The target is an N-acetyltransferase domain-containing protein from Lachnospiraceae.

Target sequence: MKKINPFDECPVYETQSFIFRLVNEKDAEDLFTVYTDPITLKHENRDGFSGEWKLKSSDELKNAWQTEYKNRQFVRWSIISKDTSSVIGTIEIAPLPWGKWFFGTETPVGILRLDLLSSFEKQVFFSEIIYMMATELAYDFEVTKIIMKAPSNQPERVNALILNQFYPDTNKEFLYDDYYIRINTTV

Starting binder sequence: MSDEEEKKLFRAFAALGMKLQKKRGIEPNGDHAFILQKYFKQVLETGDVEKSVEELVEEIESQ

The two are predicted to dock like this:
């Protein structure tokens, strides 16, 4: 079976607690709740995108995130809770076209983002999601080096990263504070 | 220029940018990485480090 390029057809993922599918304009109300949660905003993984983002309408979601997917800039999924059927966060991968300047390699690198409604910011949920991102998602995007931010004031995310074989970027290869790196040995 | 020399130049450029950001009360963070890349491309194309550092920090300030 031919492997489908994830920028041509966005994969759907499923874990024990969650379903992950491309962000959709119908998610706008739930995503507004996530991204106005004051605790989540302190932890928001806003790497590489400047300024305040706010989902004010389905047109803004469609124009911002779905257009960036069509342009192969990044892919963002809504995280759907199986228990409530509501969207409670997002995950994202953004390829690093400039990875050589940070890491000195032409090896494919991906910046991962994971944002959760504060009621879901628990180590068990972080670990469940990060495991899928580091294995299934990274394989589908053919990235062997992946990075994610976890501020030191969010120990449940930090612990989940370490449990999933990420290590801190102590030499500041990415230059910024609080980044963790995983290198996959399978291609 | 070799890849190692280019990486060294990039890190020196980033250090100048971060120093100016901190002087202006702006903490460097990963949100700035794409803007940093943009202005480092300008350094490579024009050779004007001082102008590019100033423009980098001005764009970060406007965020």
């Amino acid at each position: 079976m031919k492997k489908i390029n994830p920028f041509d057809e966005c994969p759907v993922y499923e874990t024990q607690s969650f379903i992950f599918r491309l962000v959709n304009e119908k998610d706008a109300e739930d995503l507004f709740t996530v991204y106005t949660d004051p605790i989540t905003l302190k932890h928001e993984n806003r790497d590489g995108f400047s300024g305040e983002w706010k989902l004010k309408s389905s047109d803004e979601l469609k124009n911002a995130w779905q257009t960036e997917y069509k342009n192969r800039q990044f892919v963002r999924w809504s995280i759907i809770s199986k228990d409530t059927s509501s969207v409670i966060g997002t995950i994202e991968i953004a390829p690093l076209p400039w990875g050589k300047w940070f890491f000195g390699t032409e090896t494919p690198v991906g910046i991962l983002r994971l944002d959760l409604l504060s009621s879901f910011e628990k180590q068990v949920f972080f670990s469940e999601i990060i495991y899928m991102m580091a294995t299934e998602l990274a394989y589908d995007f053919e990235v062997t080096k992946i990075i994610m931010k976890a501020p030191s004031n969010q120990p449940e995310r930090v612990n989940a990263l370490i449990l999933n074989q990420f290590y801190p970027d102590t030499n500041k290869e990415f230059l910024y504070d609080d980044y963790y790196i995983r290198i996959n040995t399978t291609v | 220029m070799s890849d190692e020399e280019e990486k060294k130049l990039f890190r020196a450029f980033a250090a100048l940018g971060m120093k100016l950001q901190k002087k202006r009360g702006i903490e460097p963070n990963g949100d700035h990485a794409f803007i940093l890349q943009k202005y480092f491309k300008q350094v490579l194309e024009t050779g004007d480090v001082e102008k590019s550092v100033e423009e980098l920090v001005e764009e970060i300030e406007s965020q």

All structures and binding outcomes described here are computed predictions, not measurements.

## Trial 1: Position 37

With phenylalanine in place of the binder's Gln37, the predicted hold on the target is far looser than that of the baseline, the best design so far. Gln37, in helix 2, lies against the target's Trp98 and Trp101. The variant cannot be placed reliably, but a rigid ring may be too bulky here. The starting design remains the baseline.

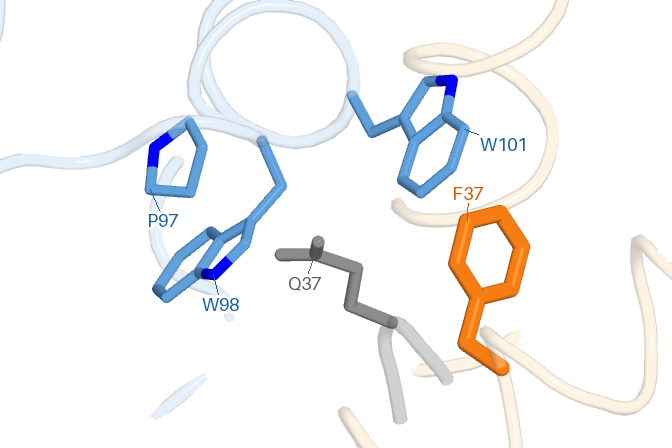
Phenylalanine (orange) in place of Gln37 (gray), overlaid on the earlier pose near target Pro97, Trp98 and Trp101 (blue). In every panel, a dashed line is a polar contact in that particular model; the text follows the consensus of the predictions, so the two can differ.

## Trial 2: Position 10

Predicted affinity falls sharply with leucine in place of Phe10. In helix 1, Phe10 rests against the target's Trp101, Phe102 and Leu175. Leucine is also hydrophobic, but probably lacks the broad, flat face this patch favors. No dependable pose emerges, and Phe10 stays.

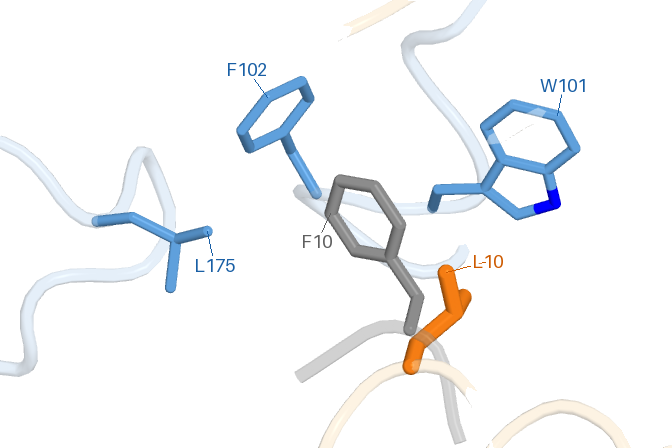
Leucine in place of Phe10, overlaid on the earlier pose near target Trp101, Phe102 and Leu175.

## Trial 3: Position 6

Proline in place of Glu6 is predicted to impair binding severely. From helix 1, Glu6 forms a salt bridge with the target's Lys100 and both touches and hydrogen-bonds to Trp101. Proline can make neither polar interaction and may also distort the helix. The variant's placement is uncertain, and Glu6 is retained.

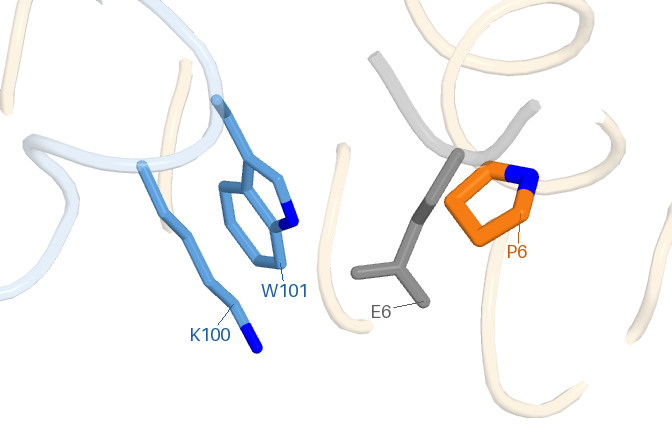
Proline in place of Glu6, overlaid on the earlier pose near target Lys100 and Trp101.

## Trial 4: Positions 7 and 10

With threonine in place of Lys7 and tryptophan in place of Phe10, the modelled hold is much looser than the baseline's. Like lysine, Thr7 only grazes the target around Trp101. Trp10 still meets the target's Trp101 and Phe102 and gains a hydrogen bond to the Trp101 backbone, but loses Leu175. The binder's Arg11 also loses its bond to the target's Lys172 backbone. The larger ring may disturb the fit, although the two effects cannot be separated. Neither substitution is kept.

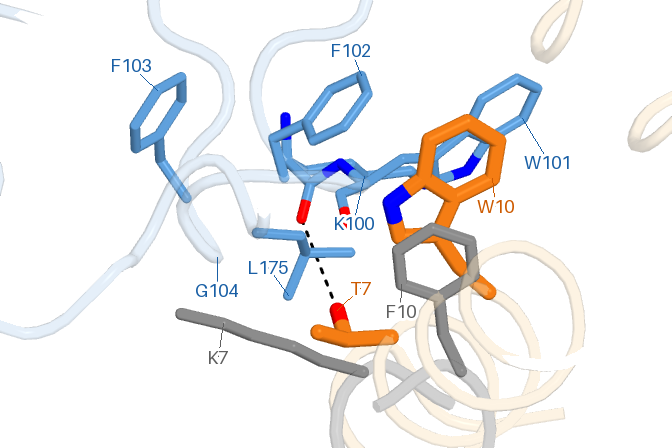
Threonine in place of Lys7 and tryptophan in place of Phe10, near target Lys100 to Gly104 and Leu175.

## Trial 5: Position 32

Computed affinity drops steeply with phenylalanine in place of His32. This helix 2 histidine only brushes the target's Tyr176, and the variant has no trustworthy pose, so the contacts do not explain the loss. His32 stays.

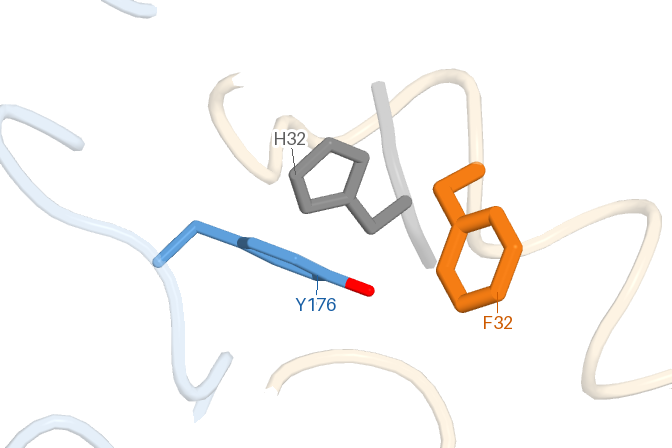
Phenylalanine in place of His32, near target Tyr176.

## Trial 6: Positions 10 and 29

Methionine in place of Phe10, together with glutamine in place of Asn29, is expected to weaken binding greatly. The binder's loop residue Asn29 makes only glancing contact with the target's Lys149 and Tyr176. Losing the ring at position 10 is a plausible cause, as in trial 2, but the pose is unresolved and Gln29 may contribute. The baseline is unchanged.

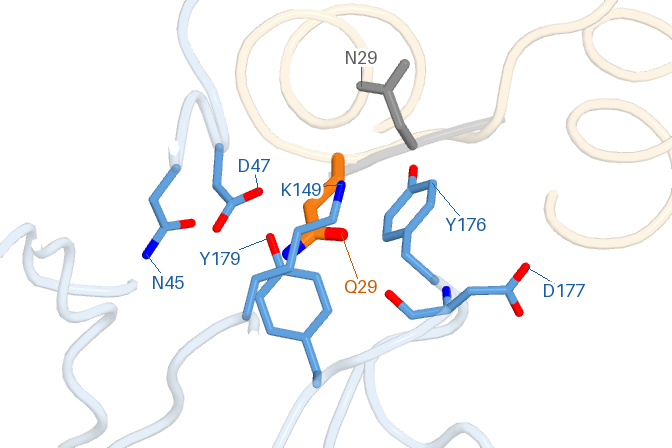
Glutamine in place of Asn29, overlaid on the earlier pose near target residues including Asp47, Lys149 and Tyr176.

## Trial 7: Position 62

With lysine in place of Ser62, the predicted hold on the target is firmer than the baseline's. The position lies at the end of helix 3, and neither side chain touches the target consistently, so direct contacts do not account for the gain. A positive charge near a helix's C-terminus can stabilize it, which is one possible explanation. The Lys62 variant becomes the baseline.

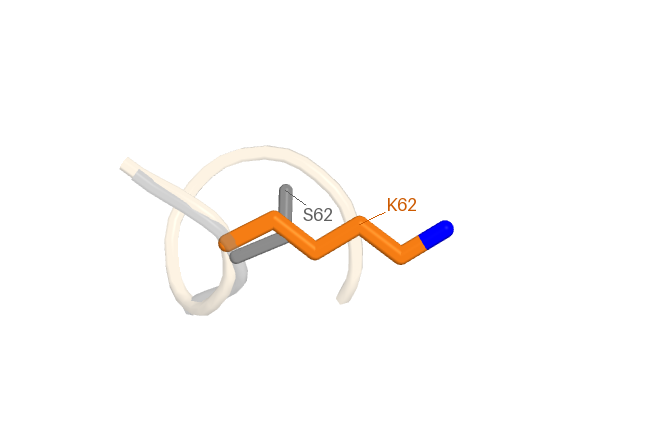
Lysine in place of Ser62, with the earlier binder overlaid on the new pose and no target residue close enough to show.

## Trial 8: Position 34

Relative to the new baseline, predicted affinity decreases greatly with valine in place of Phe34. In that baseline, Phe34 reaches from helix 2 to the target's Ala94, Leu96 and Ile111. Valine is probably too short to cover this nonpolar surface, and its branched side chain suits helices poorly. No reliable pose is found, and Phe34 remains.

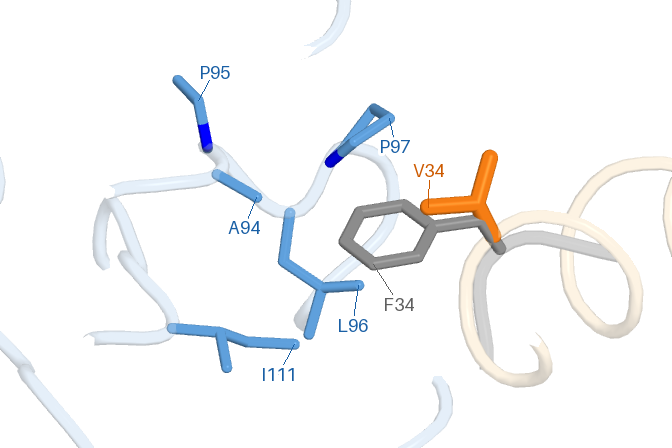
Valine in place of Phe34, overlaid on the earlier pose near target Ala94, Leu96 and Ile111.

## Trial 9: Position 11

Leucine in place of Arg11 appears, in the model, to impair binding severely. Arg11, in helix 1, hydrogen-bonds to the backbone of the target's Lys172 and Glu173 and lies against Leu175. Leucine cannot make those bonds and merely skims Trp101 and Leu175.

The pose also shifts. The binder's Asp31 gains a backbone hydrogen bond to the target's Tyr179, while Gln37 loses its packing against the target's Leu96 and Phe102 and its bond to the Trp98 backbone. Arg11 thus seems to help position the whole binder, and it is retained.

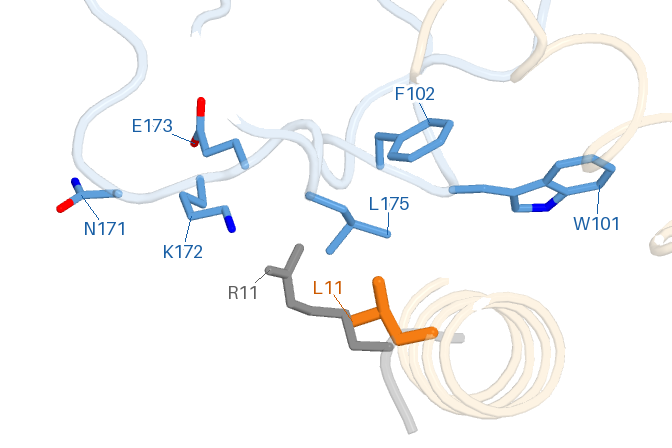
Leucine in place of Arg11, near target residues including Trp101, Lys172, Glu173 and Leu175.

## Trial 10: Positions 7 and 37

With histidine in place of Lys7 and isoleucine in place of Gln37, the computed hold is firmer than the baseline's. Where lysine only grazes the target, His7 hydrogen-bonds to the Trp101 backbone and rests against Phe103 and Gly104. Ile37 gives up glutamine's contact with the target's Leu96 and its bond to the Trp98 backbone, but still meets Trp98, Trp101 and Phe102. A compact nonpolar side chain may suit these rings where the bulkier phenylalanine does not.

Elsewhere, the binder's Arg11 gains a bond to the target's Phe102 backbone, Ala14 settles against Leu175 and Lys41 against Trp101, while Phe34 loses Ile111. Neither substitution can be credited alone, and both enter the baseline.

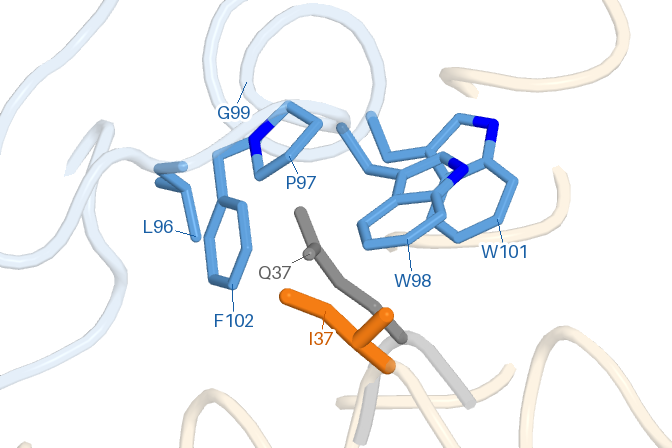
Isoleucine in place of Gln37, near target residues including Leu96, Trp98, Trp101 and Phe102.

## Trial 11: Positions 23 and 29

Predicted affinity falls far below the baseline's with glutamate in place of Lys23 and arginine in place of Asn29. Lys23, in helix 1, has no lasting target contact, and Asn29 lies just within reach of the target's Lys149 and Tyr176. Arginine might be repelled by Lys149, but without a credible pose the cause stays open. Both substitutions are discarded.

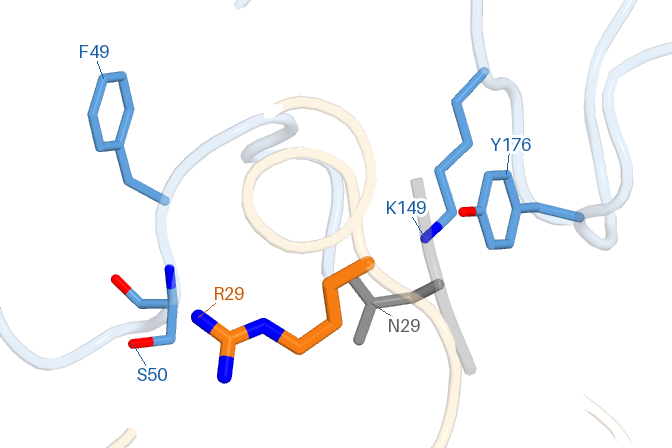
Arginine in place of Asn29, overlaid on the earlier pose near target Phe49, Ser50, Lys149 and Tyr176.

## Trial 12: Position 40

Methionine in place of Phe40 is predicted to weaken binding greatly. Phe40, in helix 2, sits against the target's Trp101, and a flexible chain probably supports that tryptophan less well than a rigid ring. The variant cannot be positioned with confidence, and Phe40 stays.

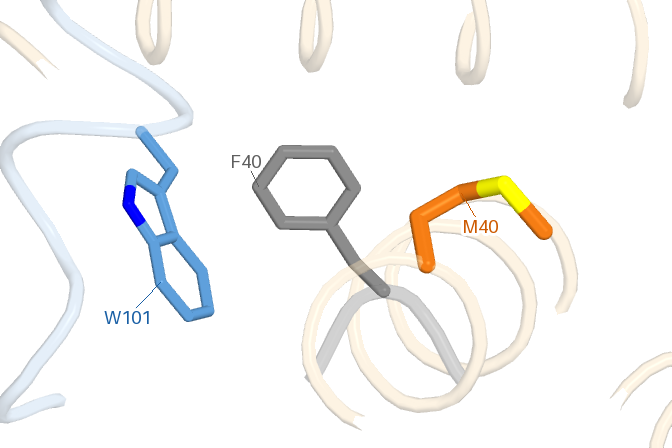
Methionine in place of Phe40, overlaid on the earlier pose near target Trp101.

## Trial 13: Position 41

With glutamate in place of Lys41, the modelled hold is about as firm as the baseline's. From helix 2, lysine lies along the target's Trp98 and Trp101, whereas glutamate touches only Trp101. Neither the positive charge nor the Trp98 contact therefore seems essential here. The baseline keeps Lys41.

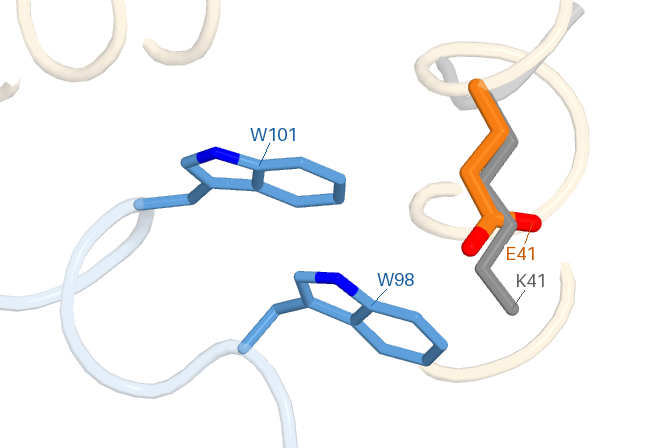
Glutamate in place of Lys41, near target Trp98 and Trp101.

## Trial 14: Position 28

Computed affinity decreases sharply with alanine in place of Pro28. This proline, in the loop between helices 1 and 2, rests against the target's Tyr176. Alanine offers less surface and may let the loop slacken, though no firm pose is available to confirm this. Pro28 is retained.

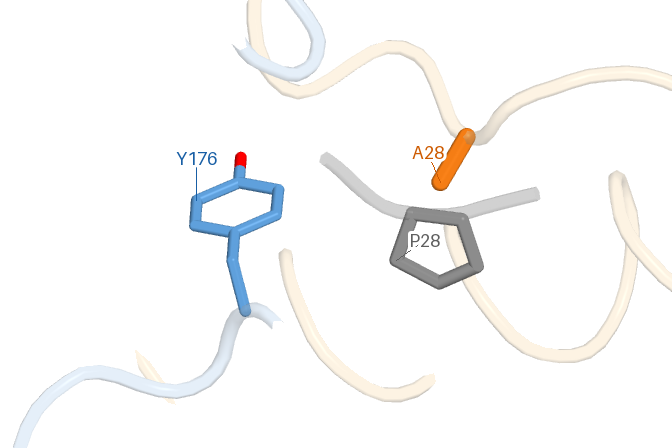
Alanine in place of Pro28, overlaid on the earlier pose near target Tyr176.

## Trial 15: Positions 29 and 40

Arginine in place of Asn29, combined with methionine in place of Phe40, is expected to impair binding severely. Arg29 only brushes the target's Arg46, Asp47 and Tyr176, and Met40 still meets Trp101. The target's Leu175 gains contact with the binder's Arg11 but loses Ala14. These small changes explain little. Met40 alone causes a large predicted loss in trial 12, so it may suffice here. The baseline stands.

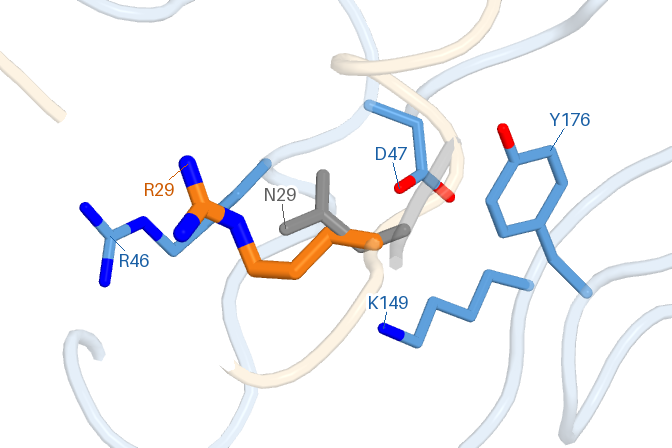
Arginine in place of Asn29, near target Arg46, Asp47, Lys149 and Tyr176.

## The final design

The best design comes from trial 10 and carries His7, Ile37 and Lys62. Its interface is modelled with confidence, and its predicted binding is far stronger than that of the starting design.

Final binder sequence: MSDEEEHKLFRAFAALGMKLQKKRGIEPNGDHAFILIKYFKQVLETGDVEKSVEELVEEIEKQ

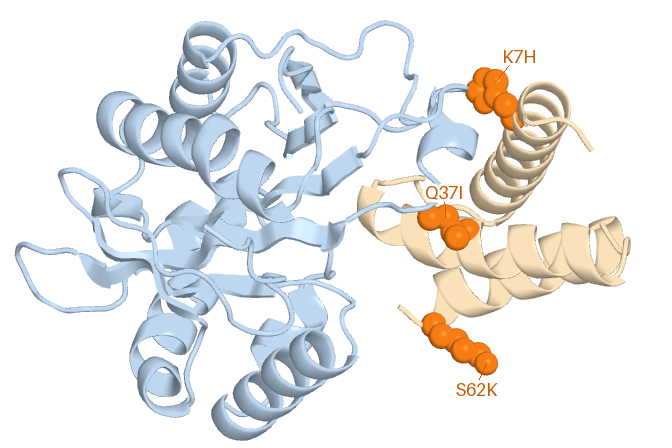
The final complex, with the target pale blue, the binder pale orange and the substituted side chains as orange spheres.

## What the target favors

The predictions favor a binder that surrounds the target's Trp101 and covers the neighboring Trp98 and Phe102. Phenylalanine is preferred at binder positions 10 and 40, and at 34, beside the target's Leu96. A compact nonpolar residue at 37 works well alongside histidine at 7, which bonds to the Trp101 backbone.

Polar contacts appear to position this core. The predictions favor glutamate at 6, for its hydrogen bond to Trp101, and arginine at 11, which reaches the backbone of the target's Phe102, Lys172 and Glu173. The binder's Asp3 pairs with the target's Lys100, while Ala14, Met18, Pro28 and Ala33 cover the target's Phe174 to Tyr176, although of these only Pro28 is tested. Position 41 accepts either charge, and lysine is favored at 62, away from the interface.

The predictions argue against smaller or more flexible replacements for the three phenylalanines, proline at 6, leucine at 11, alanine at 28, and phenylalanine at 32 or 37. Tryptophan at 10 and longer side chains at 29 also fare poorly, but are tested only in combination with other substitutions.